Shaping a nanobody against the TipAS antibiotic-recognition domain

The nanobody covers a mostly helical surface of a bacterial TipAS antibiotic-recognition domain-containing protein. Aromatic and methionine side chains of the target meet CDR3, the binder's third binding loop, while more polar patches with acidic residues face CDR1 and CDR2. None of these binders has been made or tested, so all structures and binding effects are predictions.

Target sequence: MHKLSKEYLAECVQALDIEQTDSLSSTDNWAHVNKTLVHQDWDILYKKLAEYVDETAVNNESVQALMKEHFEIACRFYIPSKKAYIGMAIFYNQNEDMKKFHNSYHPAMVEYLGDAIVYYADNNL

Starting nanobody: QLQLVESGGGLVQAGGSMRLSCAASRNIIDYGVGWHRQAPGKQRELVAKIYRKAIYPADSVKGRFTISRDNTKNTVYLQMNSLKVEDTAVYYCAAILLMEMIHYWGQGTQVTVSS

Predicted starting complex, target first:
Amino acid sequence: MHKLSKEYLAECVQALDIEQTDSLSSTDNWAHVNKTLVHQDWDILYKKLAEYVDETAVNNESVQALMKEHFEIACRFYIPSKKAYIGMAIFYNQNEDMKKFHNSYHPAMVEYLGDAIVYYADNNL
Amino acid sequence: QLQLVESGGGLVQAGGSMRLSCAASRNIIDYGVGWHRQAPGKQRELVAKIYRKAIYPADSVKGRFTISRDNTKNTVYLQMNSLKVEDTAVYYCAAILLMEMIHYWGQGTQVTVSS
């Protein structure tokens, strides 16, 4: 993620902002989503992902299978573009609540997850 | 540790105006920020919220209340006009990451509208 240009990162943040704003307004704040179930499914996924953080590269086949699941859970809200999904990684790494939340699963989780998101997006979106 | 501090409440006569402020302890651009109110004997209800540039007033206050934000001051405002006795309530500021189900609440500020 730190290897991406500042200009590209800004485009990703903008894509996230536009797509989330449009989705919130058109769906009555994601009223169609069972957010409790989303959270439960992400919790299970993050516990599995934490086992890879210390010794496994993000391009590993098992890690990327978890990232497919992560993306599919995000798709319950709306289908993010490639840039918007990378924008989520940026948001996670820059927001204090998101860093604290993700790093509760493993101290390096938010950075690892961000790199895994970028790899998934580059190869699948 | 996001802290929210409401100010600007008090006593006002019906037909009057009042502006509430919600000061955040850090940048809140990522958060949906809303005003909620709880009248005596009633459940807490959303009054208005703002996410980025999108504004969502409740039907009961549409046209009378306006929510706005100043990101340089980490502050969200609720301008209340044409106040009614029925608007009497404790008003709470909330900052929410809705997808992540993260909620911060202020302590509340009392608004009392007298006839």
């Amino acid at each position: 993620m730190h290897k991406l240009s500042k200009e590209y990162l800004a485009e990703c943040v903008q894509a996230l902002d536009i797509e989330q704003t449009d989705s919130l307004s058109s769906t009555d704040n994601w009223a169609h989503v069972n957010k409790t179930l989303v959270h439960q499914d992400w919790d299970i996924l993050y516990k599995k992902l934490a086992e890879y953080v210390d010794e496994t590269a993000v391009n590993n086949e098992s890690v990327q299978a978890l990232m497919k699941e992560h993306f599919e859970i995000a798709c319950r809200f709306y289908i993010p573009s490639k840039k918007a999904y990378i924008g989520m990684a940026i948001f996670y790494n820059q927001n204090e609540d998101m860093k604290k939340f993700h790093n509760s699963y493993h101290p390096a989780m938010v950075e690892y997850l961000g790199d895994a998101i970028v790899y998934y997006a580059d190869n699948n979106l | 540790q996001l802290q929210l501090v409401e100010s600007g409440g008090g006593l006002v006569q019906a037909g009057g105006s009042m502006r509430l402020s919600c000061a955040a302890s850090r940048n809140i651009i990522d958060y949906g920020v809303g005003w909620h109110r709880q009248a005596p004997g009633k459940q807490r209800e959303l009054v208005a919220k703002i996410y980025r540039k999108a504004i969502y007033p409740a039907d009961s206050v549409k046209g009378r209340f306006t929510i706005s934000r100043d990101n340089t001051k980490n502050t969200v405002y609720l301008q209340m006009n044409s106040l009614k006795v029925e608007d009497t309530a404790v008003y709470y500021c909330a900052a929410i990451l809705l997808m992540e189900m993260i909620h911060y609440w202020g302590q509340g500020t009392q608004v009392t509208v007298s006839s």

Positions are numbered sequentially along each chain, without an antibody numbering scheme. Every change is in the binder, and each trial is compared with the parent, the best design so far.

Trial 1 changes R to K at position 52, Y to W at position 56 and L to W at position 97. The variant ranks worse. In CDR2, K52 keeps the salt bridge to target D17, and W56 packs against target T21 and L24 and hydrogen-bonds to S25, where tyrosine made only light contact. In CDR3, W97 adds target M98 to its contact with F91. However, CDR1 loses its hydrogen bonds to target N95, so the larger rings may gain their contacts at a cost elsewhere.

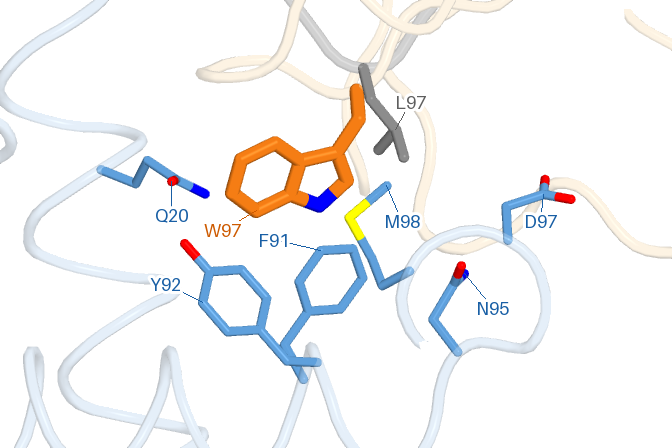
L to W at position 97, with the old side chain in gray, the new one in orange, and target residues including F91, N95 and M98 in blue. In every panel, a dashed line is a polar contact in that particular model; the text follows the consensus of the predictions, so the two can differ.

Trial 2 changes Y to A at position 51, M to L at position 101 and I to Y at position 102, and the modelled interface deteriorates sharply. In the parent, Y51 of CDR2 hydrogen-bonds to target Q20 and rests on T21 and L24, while M101 of CDR3 lies against target K35 and H39. The variant cannot be placed reliably on the target. Loss of the Y51 ring is a plausible cause, though it is not isolated.

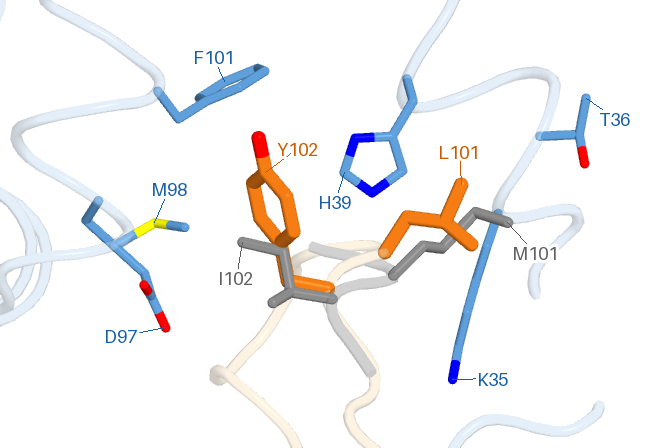
M to L at position 101 and I to Y at position 102, with target K35, H39, D97 and M98.

Trial 3 changes P to Y at position 57, M to F at position 101 and H to E at position 103. Together these are predicted to stabilize the complex. In CDR3, the new phenylalanine retains contact with target K35 and trades H39 for the hydrophobic V38 and F77. E103 forms a salt bridge with target K35, where histidine had no steady partner. Position 57 makes no lasting contact in either form. Both packing and charge pairing may contribute, and all three changes enter the parent.

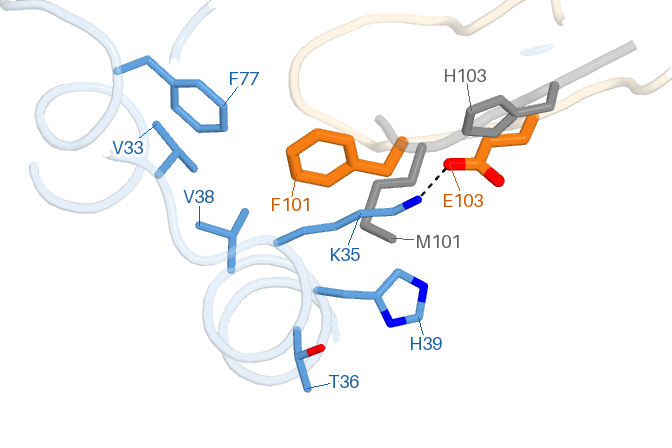
M to F at position 101 and H to E at position 103, with target K35, V38, H39 and F77.

Trial 4 changes Y to F at position 51, F to Q at position 101 and E to D at position 103. The ranking is essentially unchanged, and the parent stays. Without the hydroxyl, F51 loses the hydrogen bond to target Q20. Q101 lies against target K35 and H39, and the shorter D103 makes no salt bridge. New packing elsewhere, on target L24 and M98, may compensate, but the contacts do not readily explain the tie.

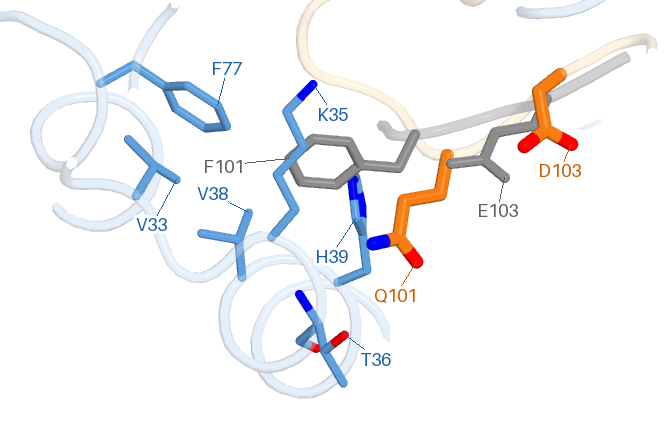
F to Q at position 101 and E to D at position 103, with target K35, V38, H39 and F77.

Trial 5 changes Y to F at position 31, L to M at position 98 and Y to A at position 104. The result is far inferior by the score. Both tyrosines, one in CDR1 and one in CDR3, hydrogen-bond to target D97, which neither replacement side chain can do. The methionine only grazes target Q20 and W30, against which leucine packed. Any of these losses could matter.

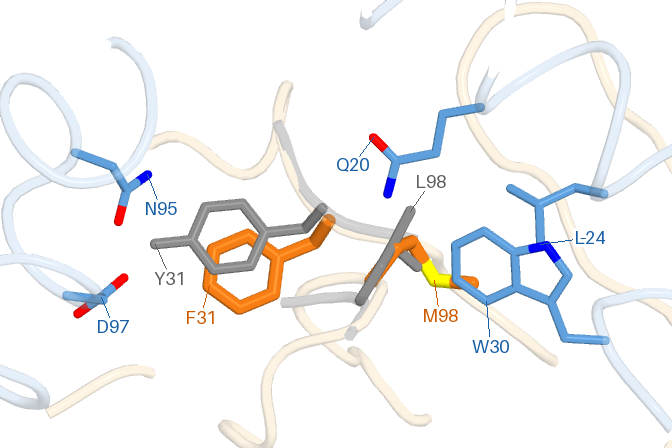
L to M at position 98 and Y to F at position 31, with target Q20, W30, N95 and D97.

Trial 6 changes L to I at position 98, E to Y at position 100 and I to F at position 102, all in CDR3. The modelled interface deteriorates. The parent's E100 hydrogen-bonds to target W42, Y46 and Y92, whereas tyrosine packs more widely but keeps only the bond to Y92. I98 scarcely reaches target W30, and residue 102 shifts from target F101 to target M98. Extra bulk may be a poor exchange for well-placed hydrogen bonds.

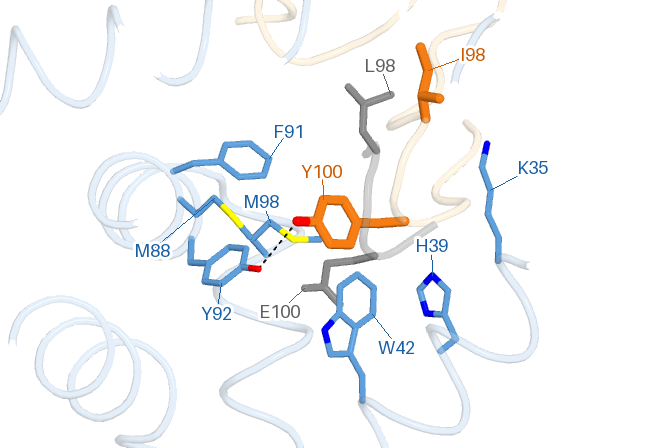
E to Y at position 100 and L to I at position 98, with target H39, W42, F91 and Y92.

Trial 7 changes Y to L at position 51, K to G at position 53 and Y to V at position 104, and it ranks worse. L51 still meets target L24 but gives up Q20 and T21, and V104 loses hold of target D97. Position 53 had little contact to lose. The likely cost is that aliphatic side chains cannot supply the tyrosines' hydrogen bonds.

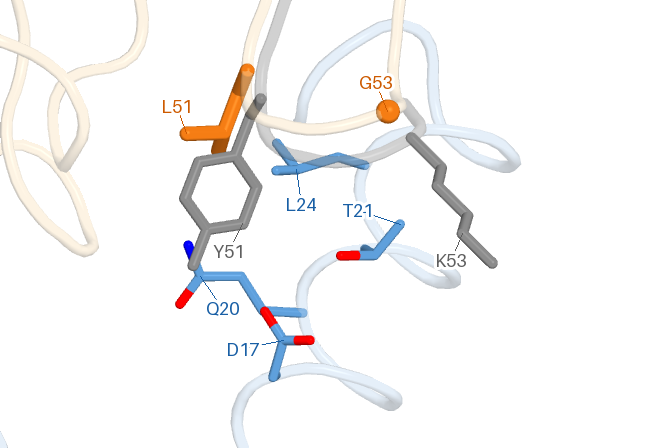
Y to L at position 51 and K to G at position 53, with target Q20, T21 and L24.

Trial 8 changes only A to E at position 54, which is predicted to destabilize the complex severely. This CDR2 alanine sits against target T21. Glutamate instead lies on target D17 and I18, and binder K49 and Y56 lose their packing on the target loop around N29. A long acidic side chain beside an aspartate probably suits neither the space nor the local charge.

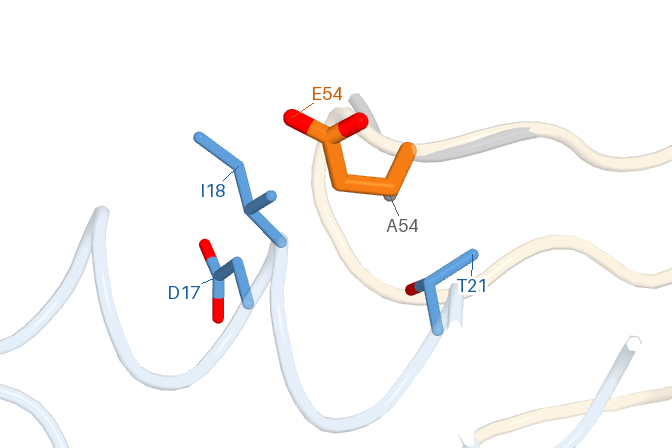
A to E at position 54, with the old binder laid onto the new pose, beside target D17, I18 and T21.

Trial 9 changes R to N at position 26, L to E at position 97 and Y to R at position 104. This variant ranks far worse. The salt bridge to target D97 passes from R26 in CDR1 to R104 in CDR3. E97 loses contact with that aspartate and puts a carboxylate against the nonpolar target residues F91 and M98. Burying a charge there is probably costly, although the other changes may share the blame.

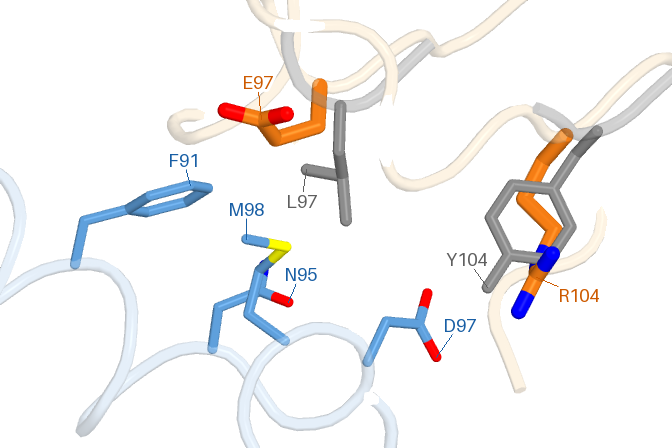
L to E at position 97 and Y to R at position 104, with target F91, D97 and M98.

Trial 10 changes Y to N at position 104 alone, and the modelled interface deteriorates. Tyrosine both packs against target D97 and hydrogen-bonds to it, while the shorter asparagine hardly reaches it. Polarity alone appears insufficient here.

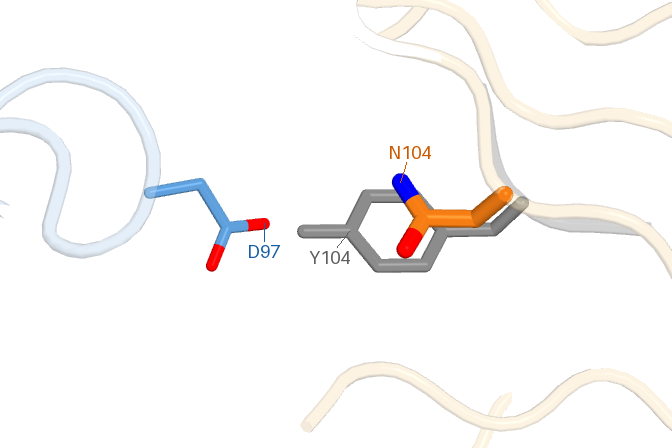
Y to N at position 104, with target D97.

Trial 11 changes R to K at position 52 alone. It ranks about level with the parent and is not kept. Either side chain packs against target D17 and forms a salt bridge with it. This suggests that the decline in trial 1 involves one or both tryptophans.

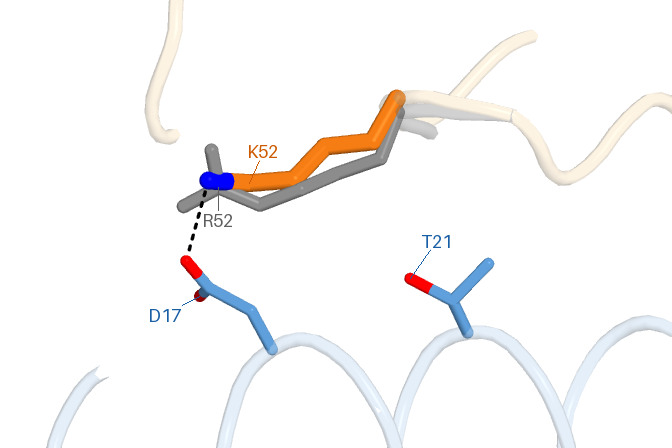
R to K at position 52, with target D17 and T21.

Trial 12 changes K to T at position 53. It is superior by the score and becomes the parent. Lysine and threonine both merely brush target T21 from CDR2, so the contacts leave the gain unexplained.

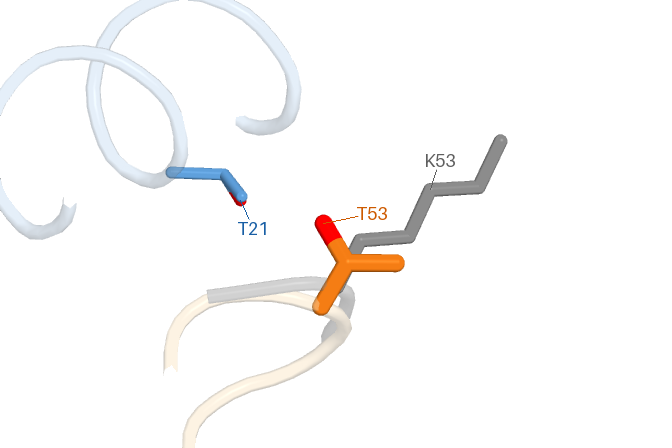
K to T at position 53, with target T21.

Trial 13 changes F to Q at position 101, this time by itself, and is predicted to destabilize the complex. The ring's contacts with target V33, K35, V38 and F77 disappear. Glutamine moves to target W42, Y92 and M98, hydrogen-bonding to Y92 as binder E100 loses that bond. Lost hydrophobic packing and a rearranged CDR3 are likely causes, though the tie in trial 4 suggests that the cost depends on the surrounding sequence.

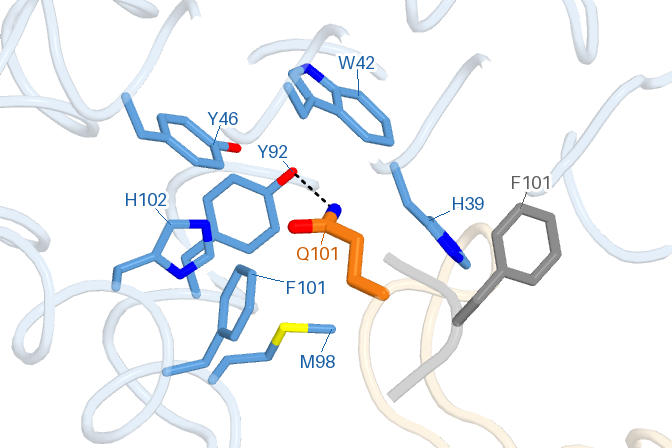
F to Q at position 101, with target W42, Y92 and M98.

Trial 14 changes R to G at position 26, K to A at position 49 and R to K at position 52. The modelled interface improves, and all three are carried forward. Yet the salt bridges to target D97 and D17 go, as does the hydrogen bond from K49 in CDR2 to target N29. K52 now simply packs against target D17, while binder Y31 regains a hydrogen bond to target N95 and binder E100 gains packing on target W42. Exposed polar contacts may be worth little once the cost of shedding water is paid.

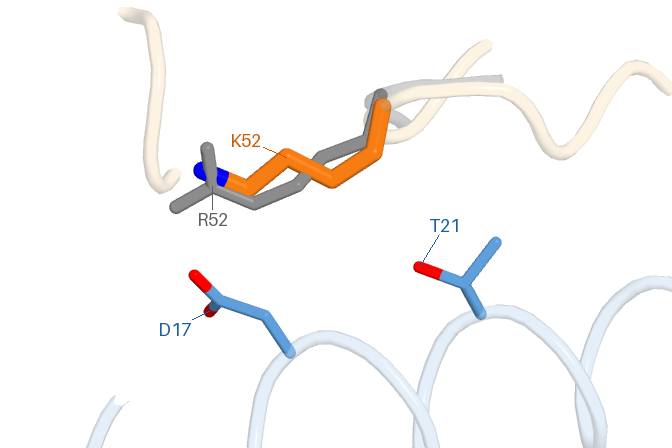
R to K at position 52, shown beside target D17 and T21.

Trial 15 changes E to H at position 103, restoring the starting residue, and ranks worse. The salt bridge to target K35 vanishes, and histidine finds no steady partner. This single change supports the inference that the charge pair contributes to the gain in trial 3.

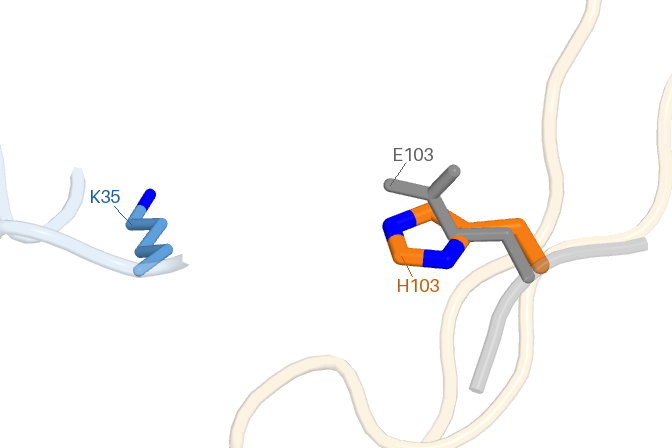
E to H at position 103, with target K35.

Trial 16 changes T to H at position 53, A to S at position 54 and F to Q at position 101. The variant is far inferior by the score. H53 has no lasting contact, and S54 adds hydrogen bonds to target S25 and the backbone of target T21. Q101 meets only target H39, leaving the patch that phenylalanine covered. That loss echoes trial 13, but the CDR2 changes may add to the drop.

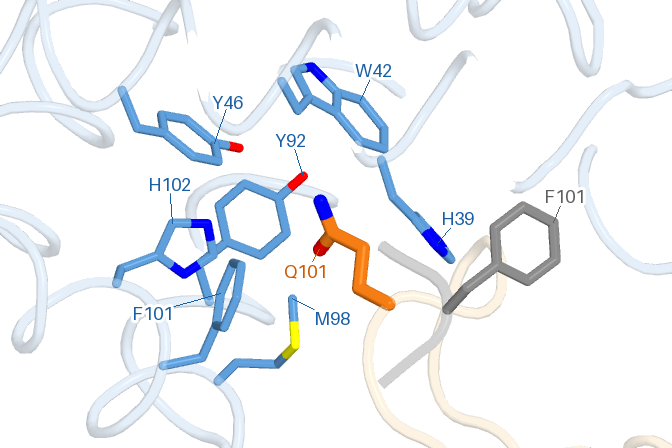
F to Q at position 101, with target H39, W42 and Y92.

Trial 17 changes A to K at position 49, a reversal predicted to destabilize the complex. Lysine recovers its hydrogen bond and packing with target N29, but brings its positive charge close to target K35. Repulsion or the cost of accommodating a long charged side chain may outweigh the bond, which suggests that A49 accounts for some of the gain in trial 14.

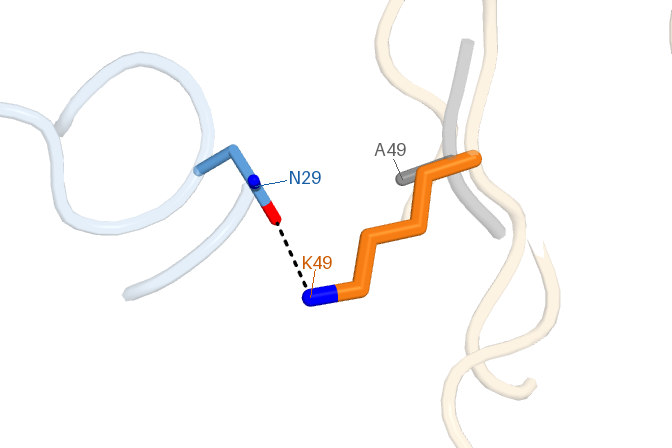
A to K at position 49, with target N29.

Trial 18 changes G to Q at position 32, A to K at position 49 and K to R at position 52. The modelled interface deteriorates greatly. Q32 in CDR1 skims target L24 and N29, where glycine had no steady contact. K49 only grazes target N29, and R52 restores the salt bridge to target D17. These contacts do not explain so large a drop, although crowding near target N29 is possible.

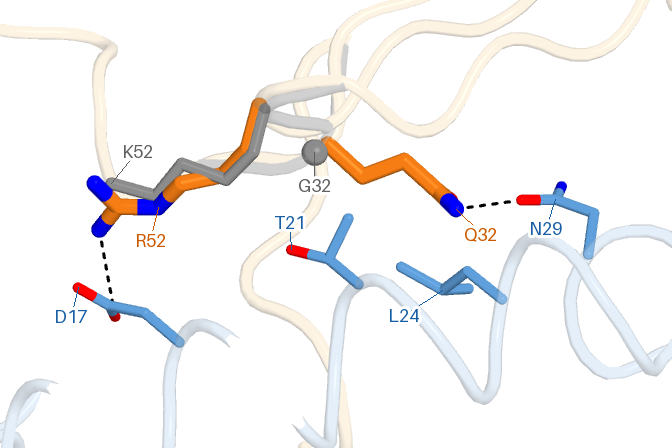
K to R at position 52 and G to Q at position 32, with target D17, L24 and N29.

Trial 19 changes A to K at position 49, K to R at position 52 and F to S at position 101, and ranks far worse. The hydrogen bond to target N29 and the salt bridge to target D17 return. However, the small serine touches only target H39, and binder E103 loses its salt bridge to target K35. The CDR3 losses probably compound the cost of K49.

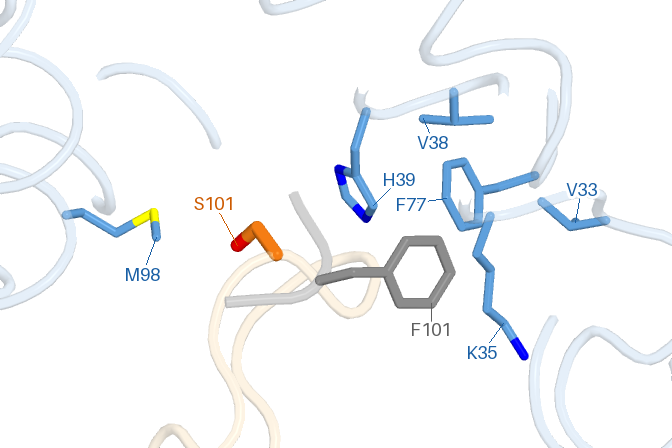
F to S at position 101, with target V33, K35, V38, H39 and F77.

The best design is that of trial 14, which ranks far better than the start. It carries Y57, F101 and E103 from trial 3, T53 from trial 12, and G26, A49 and K52 from trial 14. Its interface is predicted with confidence.

Final nanobody: QLQLVESGGGLVQAGGSMRLSCAASGNIIDYGVGWHRQAPGKQRELVAAIYKTAIYYADSVKGRFTISRDNTKNTVYLQMNSLKVEDTAVYYCAAILLMEFIEYWGQGTQVTVSS

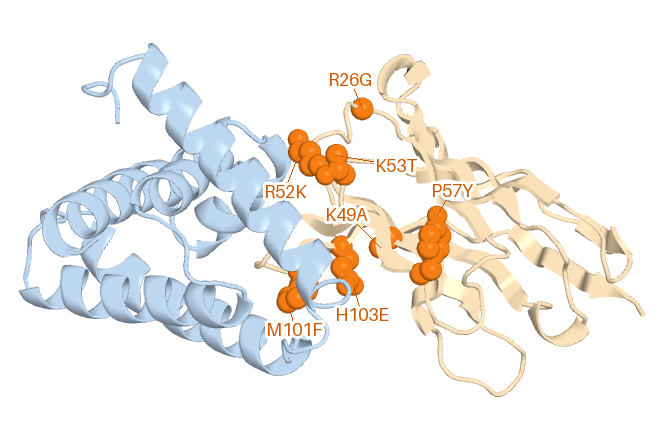
The whole final complex, with the target in pale blue, the binder in pale orange, and side chains that differ from the start as orange spheres.

Against this target, the predictions favor a binder whose CDR3 carries most of the interface. Hydrophobic side chains do much of the packing: L97 on target F91 and M98, L98 on target W30, the unvaried M99 among target W30, F77 and Y78, and binder F101 on target V33, V38 and F77. Glutamate is favored at position 100, hydrogen-bonded to target Y92, and at position 103, paired with target K35. Tyrosines at positions 31, 51 and 104 meet the polar patches around target N95, Q20 and D97. Among these positions, only 101, 103 and 104 have support from single changes.

In CDR2, the predictions favor alanine at positions 49 and 54 and threonine at 53, and accept either lysine or arginine at 52. They disfavor lysine at 49, glutamate at 54 and, less certainly, a charge at 97, as well as exchanging the rings at 101 and 104 for smaller polar side chains. They also weigh against adding a hydrogen bond or salt bridge at the expense of CDR3 packing.